Biochemist: The target is a bacterial protein-glutamate methylesterase: MPEGFTSSFAANLDTFCRLKVTEGTDGAPVLPGHALIAPGGKHTLIKRTNDHYFIEVRDGPLVSRHRPSVDVLFRSGARYAGPNAIGVILTGMGDDGAQGMKEMHDAGAYTFAQDEHTCVVFGMPGEAIKLGGVKQVLPLEQIGPALLQQCRMPVAASSRP

The starting nanobody is: EVQLVESGGGLVQPGGSLRLSCAASGRDGLDFYAAWYRQAPGKGRELVAGIDGGGSTDYADSVKGRFTISRDNAKNTLYLQMNSLRPEDTAVYYCVAVAIDVGGPGGSPIILIRYWGQGTLVTVSS

Computed backbone of the complex, before any changes:
């Protein structure tokens, strides 16, 4: 995975906000104003207890040929966050994340994929788009502003109980 | 444990003013994106005002010029100053803050989660 890609995305978000970025550890809380990066070599999941989100970091088999797997993360987001979540899939080889993003979309999360023109490799975003799990396709430099704008959108008349 | 606690709601006459506060637990919890939403009886939750990490603000058309959102980073507190209140502003007002989990290979996948407070009731009635 290109590490410069992660830095570029973080720089986009920092343009619009002040995020404290840390590597995730098992049991770490998902806190407002913070971003947690999945550690290598293990899977990272989002879990919820009593309206508090945290991550679980655990061993397991490769999923979609990856560990950590994007599908594992997105599937947990669909299950535990649903409409409270917004998902983003960026450049990467293979099809990891495509099924998980479809699950997030179907659970009511808003979903973005990076467009072909800005991808180094249009694998993971392309596959997610093909499965119909992507609500909006954008160039990388527009995804940060779009995340903020999505946070400003009205919530539908029936709110999630 | 993350908590957003709203206060400052109450009963007020039309034309009056209220200031809502939202105290966030945890350091820097309001630094990315924070907002006030409201929900009138029988309606969905709608954005009232938002403020991003750079301090840029946005307002619903129905409150522009009357409401002001602000943030005090030292106190980790979000405010909504509401002036010239109208009966249509009657609602439960919610504080919202955003967390991000950036996971997967190379930090590629992003999940953004909105945290909601418990709400504070504002009633505008003569």
């Amino acid at each position: 995975m290109p590490e410069g890609f992660t830095s570029s995305f973080a720089a986009n978000l920092d343009t619009f906000c002040r995020l404290k970025v840390t590597e995730g550890t098992d049991g770490a809380p998902v806190l407002p104003g913070h971003a947690l990066i999945a550690p290598g070599g293990k899977h990272t999941l989002i879990k919820r207890t009593n309206d508090h989100y945290f991550i679980e970091v655990r061993d397991g088999p490769l999923v979609s040929r990856h560990r950590p797997s994007v599908d594992v993360l997105f599937r947990s987001g669909a299950r535990y966050a649903g409409p409270n979540a917004i998902g983003v899939i960026l450049t990467g080889m293979g099809d990891d994340g495509a099924q998980g993003m479809k699950e997030m979309h179907d659970a009511g999360a808003y979903t973005f994929a990076q467009d072909e023109h800005t991808c180094v490799v249009f694998g993971m975003p392309g596959e997610a788009i093909k499965l119909g799990g992507v609500k909006q396709v954008l160039p990388l430099e527009q995804i940060g502003p779009a995340l903020l704008q999505q946070c400003r959108m009205p919530v539908a008349a029936s709110s999630r109980p | 444990e993350v908590q957003l606690v709203e206060s400052g709601g109450g009963l007020v006459q039309p034309g009056g003013s209220l200031r809502l506060s939202c105290a966030a637990s945890g350091r820097d919890g309001l630094d990315f994106y924070a907002a006030w939403y409201r929900q009138a009886p029988g309606k969905g939750r709608e954005l009232v005002a938002g403020i991003d990490g750079g301090g840029s603000t946005d307002y619903a058309d129905s409150v522009k010029g009357r409401f002001t959102i602000s943030r005090d980073n030292a106190k980790n507190t979000l405010y909504l100053q509401m002036n010239s209140l109208r009966p249509e502003d009657t609602a439960v007002y919610y504080c919202v803050a955003v967390a991000i989990d950036v996971g997967g290979p190379g930090g590629s996948p992003i999940i953004l989660i909105r945290y909601w407070g418990q709400g504070t009731l504002v009633t505008v009635s003569s």

Structural biologist: All the structures and binding effects we discuss are predictions, not measurements.

Biochemist: After the G29S substitution in the binder's CDR1, does binding go down?

Structural biologist: No, it is predicted to go up, and this becomes the reference, the design to beat. Serine, like glycine, only grazes target P32 and G33. Elsewhere, binder D28 meets target K20 and binder R114 gains a backbone hydrogen bond to target N84, while binder Y33 and D52 lose contact with target R152. Serine may steady the loop, but its own contacts don't explain the gain.

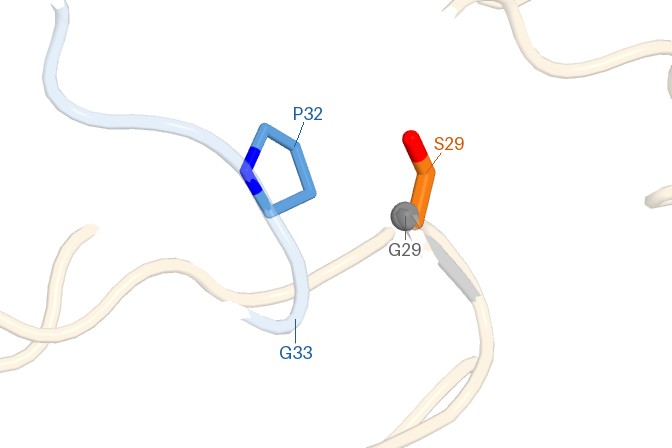
G29S beside target P32 and G33, with the old side chain gray, the new one orange and target residues blue. Dashes in these pictures mark polar contacts in a single prediction; some don't hold up in repeat predictions, and the text doesn't count them.

Biochemist: Is the effect of Y33F, also in CDR1, positive, negative or null?

Structural biologist: Null for predicted affinity, so tyrosine stays. It rests against target L148, whereas phenylalanine lies against target C151 and R152. One ring contact seems to substitute for another, with little need for the hydroxyl.

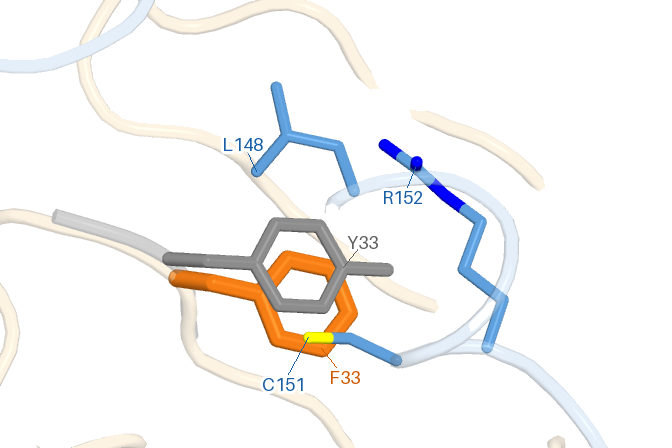
Y33F with target L148, C151 and R152.

Biochemist: Will the target be bound less tightly after G104L in CDR3?

Structural biologist: Yes, less tightly in the prediction, and the reference stands. Glycine just brushes target I37 and A38, and the leucine variant cannot be placed reliably. A bulky hydrophobic group may suit this part of the loop poorly, though that is an inference.

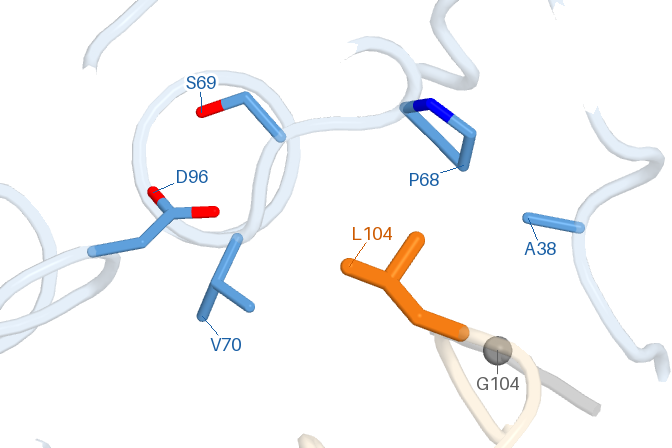
G104L with target A38, P68, S69, V70 and D96.

Biochemist: Is I111L, further along CDR3, favourable or unfavourable for binding?

Structural biologist: Neither; it is computed to be neutral, so isoleucine stays. Both isomers nestle against target I46, L73 and M104, with leucine trading target F74 for G77. This hydrophobic patch apparently accepts either shape.

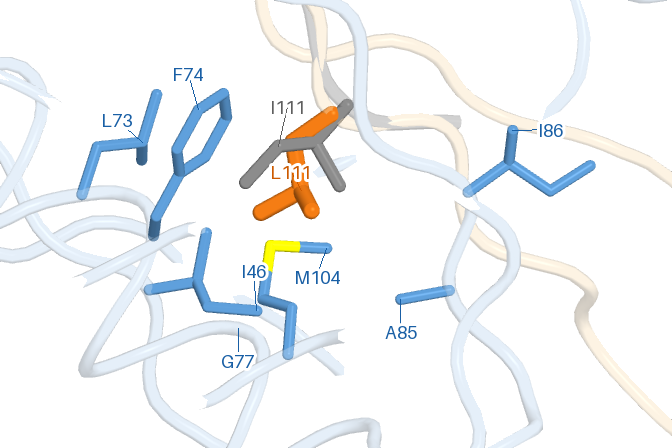
I111L among target I46, L73, F74, G77 and M104.

Biochemist: Does binding fall after V102D in CDR3?

Structural biologist: Yes, predicted binding falls sharply, and valine is kept. It touches target F5 and I37 while its backbone pairs with target L36 and A38. The aspartate variant has no dependable pose. Burying a charge among hydrophobic groups is probably costly, and could disturb that pairing too.

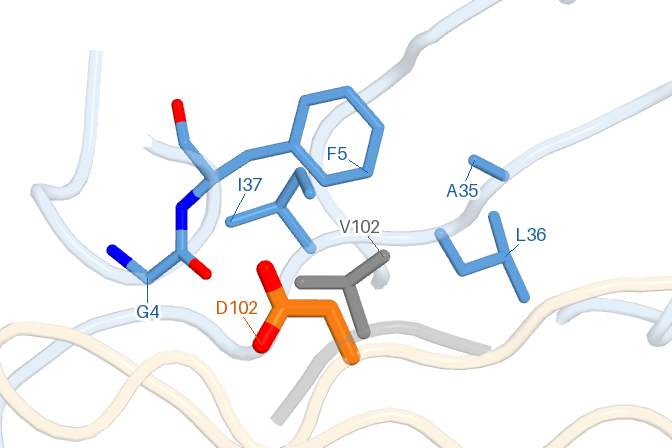
V102D with target F5, A35, L36 and I37.

Biochemist: Does A99L in CDR3 have a positive, negative or null effect on affinity?

Structural biologist: Negative, as modelled, so it is set aside. Alanine fits its methyl group against target V30, L31 and P32. Where the leucine variant sits is uncertain, but there may be too little room for its larger side chain.

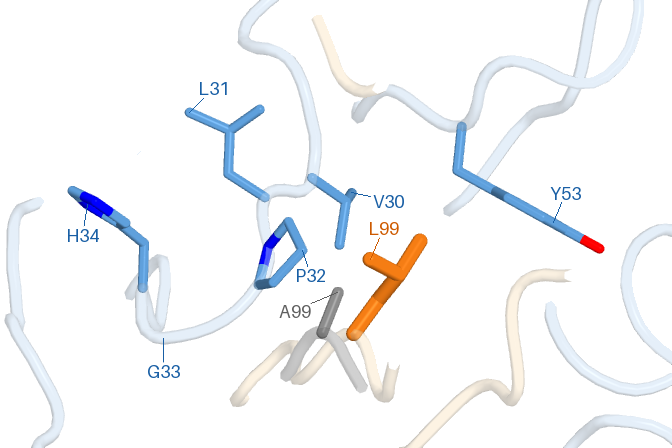
A99L with target V30, L31, P32 and Y53.

Biochemist: Is the target held less tightly after D28A in CDR1?

Structural biologist: No, it is predicted to be held far more tightly, and D28A joins G29S in the reference. Aspartate lies against target K20, while alanine settles on target P32. Binder S29 gains a backbone hydrogen bond with that proline, and binder R27 and F32 reach target L31 and F9, respectively. Some CDR3 contacts go, but removing the charge seems to let CDR1 seat better.

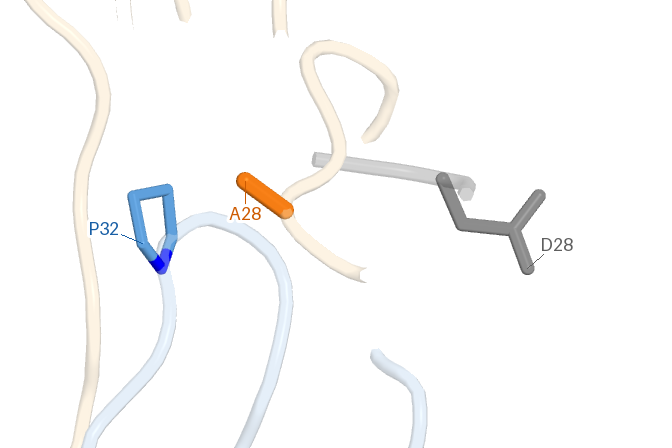
D28A beside target P32, with the old binder laid onto the new pose.

Biochemist: Would you call Y33N in CDR1 favourable or unfavourable?

Structural biologist: Unfavourable for predicted binding, so tyrosine remains. In the current reference it spans target L148, C151 and R152; asparagine retains only L148. Binder R45 and G53 also lose backbone hydrogen bonds to the target. Since phenylalanine is tolerated, the aromatic ring is probably what matters.

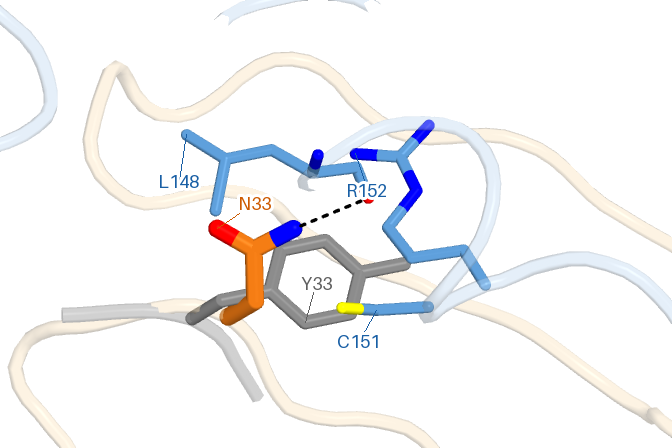
Y33N with target L148, C151 and R152.

Biochemist: With R114D in CDR3, does binding go down?

Structural biologist: Yes, the computed drop is large, and the reference is unchanged. Arginine hydrogen-bonds to the backbone of target P83 and M153, and its own backbone pairs with target N84. The variant gives no trustworthy pose. Aspartate favours extended strands poorly and may repel nearby carbonyl oxygens, either of which could upset the pairing.

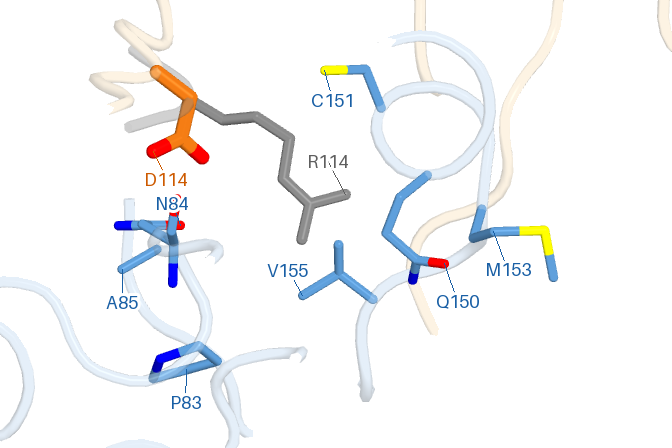
R114D laid onto the earlier design's pose, with target P83, N84, M153 and V155.

Biochemist: Is P109G in CDR3 positive, negative or null for affinity?

Structural biologist: Positive in the prediction, so it enters the reference. Proline leans on target V70, L73 and F74, which glycine hardly reaches. However, binder S108 now pairs its backbone with target L90, and binder D101 and P105 gain contact with target V30 and H66, respectively. A freer backbone may let the neighbours fit better, outweighing the lost packing.

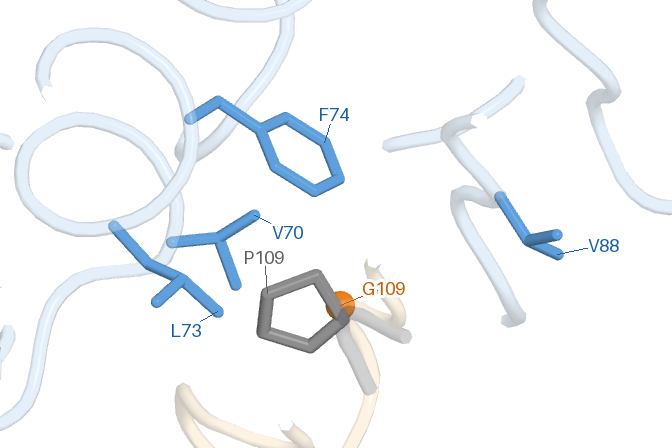
P109G with target V70, L73, F74 and V88.

Biochemist: Will R114L, back at that CDR3 arginine, loosen the hold on the target?

Structural biologist: No, the expected hold is about equal, and arginine stays. Leucine preserves the backbone pairing with target N84, while giving up the hydrogen bond to target P83 and the contact with target V155. The positive charge thus looks dispensable, suggesting that the trouble with R114D is aspartate itself.

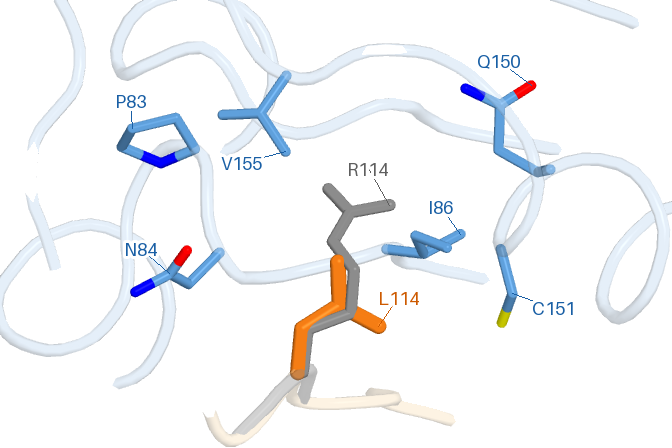
R114L with target P83, N84 and V155.

Biochemist: Tell me whether G104D in CDR3 is favourable or unfavourable.

Structural biologist: Neither; modelled binding is about the same, so glycine remains. It now skims target P68, S69 and V70, and aspartate makes fuller contact with V70 while nearby binder residues gain some contacts and lose others. The position evidently has room for a side chain, so leucine's penalty may reflect its bulk or hydrophobicity, although the reference has changed since then.

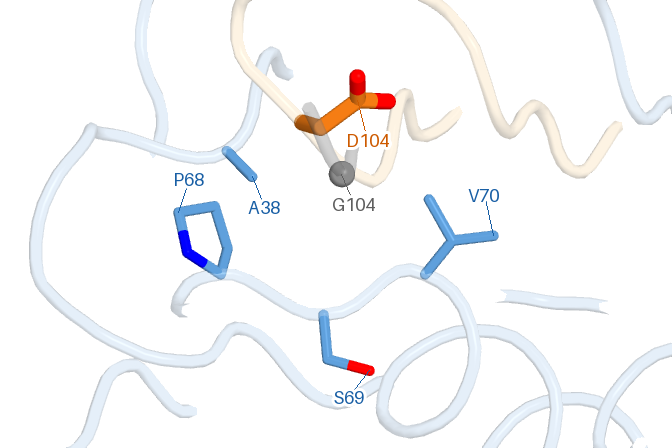
G104D with target A38, P68, S69 and V70.

Biochemist: Does binding decline after S29T in CDR1?

Structural biologist: No, it is predicted to stay level, and serine is retained. Both residues make the same backbone hydrogen bond with target P32, and threonine's extra methyl group adds no evident contact.

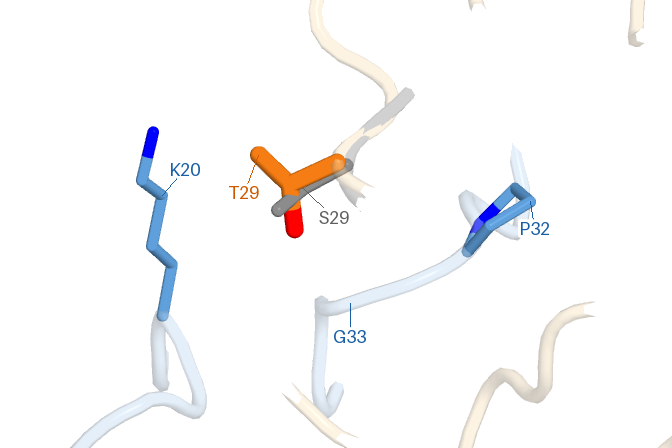
S29T with target K20, P32 and G33.

Biochemist: What is the effect of Y115L, at the end of CDR3: positive, negative or null?

Structural biologist: Positive for computed affinity, making this the reference. Tyrosine contacts target V30, P32 and Y53 and hydrogen-bonds to the backbone of V30 and Y53. Leucine forgoes those bonds and sits against target L31, P32 and Y53. A few other CDR3 contacts go, but binder framework residues Q3 and L4 now reach target P32. The smaller side chain may let the framework approach.

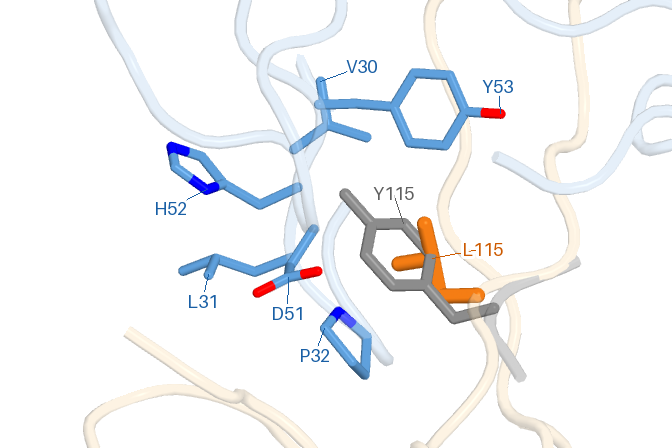
Y115L with target V30, L31, P32 and Y53.

Biochemist: Will the target be bound less tightly after D101M in CDR3?

Structural biologist: No, about equally tightly by prediction, so aspartate stays. Both touch target I46. Methionine also reaches target V30, but binder A99 loses its contact there, which may offset the gain. A few new contacts elsewhere bring no clear benefit.

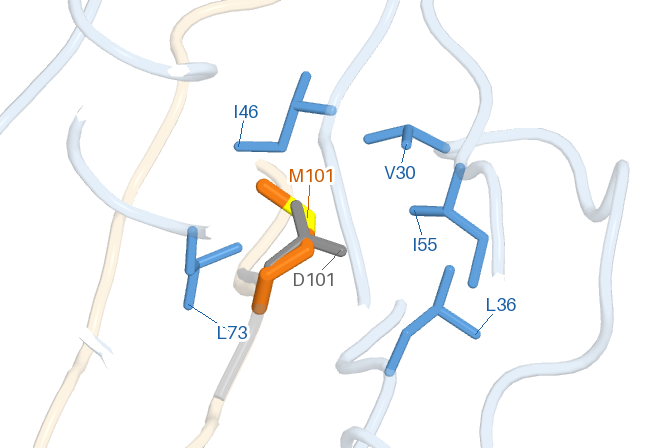
D101M with target V30, L36, I46, I55 and L73.

Biochemist: Which design comes out best overall?

Structural biologist: The one carrying D28A/G29S/P109G/Y115L, which is predicted to bind far better than the start and has a confidently modelled interface.

Its sequence is: EVQLVESGGGLVQPGGSLRLSCAASGRASLDFYAAWYRQAPGKGRELVAGIDGGGSTDYADSVKGRFTISRDNAKNTLYLQMNSLRPEDTAVYYCVAVAIDVGGPGGSGIILIRLWGQGTLVTVSS

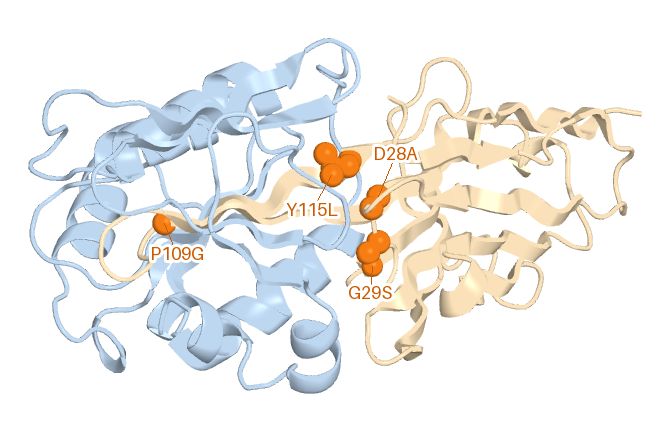
The whole final complex, with the target pale blue, the binder pale orange and side chains that differ from the start as orange spheres.

Biochemist: What does this target want from a binder?

Structural biologist: The predictions favour a CDR3 that pairs its backbone with two stretches of the target. Binder V98, I100 and V102 run along target G33 to A38, and binder S108, I110, L112 and R114 along target L90 back to N84. Hydrophobic side chains accompany that pairing: on the binder, valine suits 102, and isoleucine or leucine suits 111.

Around target P32, they favour modestly sized binder residues: alanine at 28 and 99, serine or threonine at 29, and leucine over tyrosine at 115. Binder position 33 does best with an aromatic ring, and 109 with glycine rather than proline.

The binder residues to avoid, by these predictions, are aspartate at 28, 102 and 114, leucine at 99 and 104, and asparagine at 33. Aspartate is tolerated at binder 101 and 104, so the cost of a charge appears to depend on where it sits.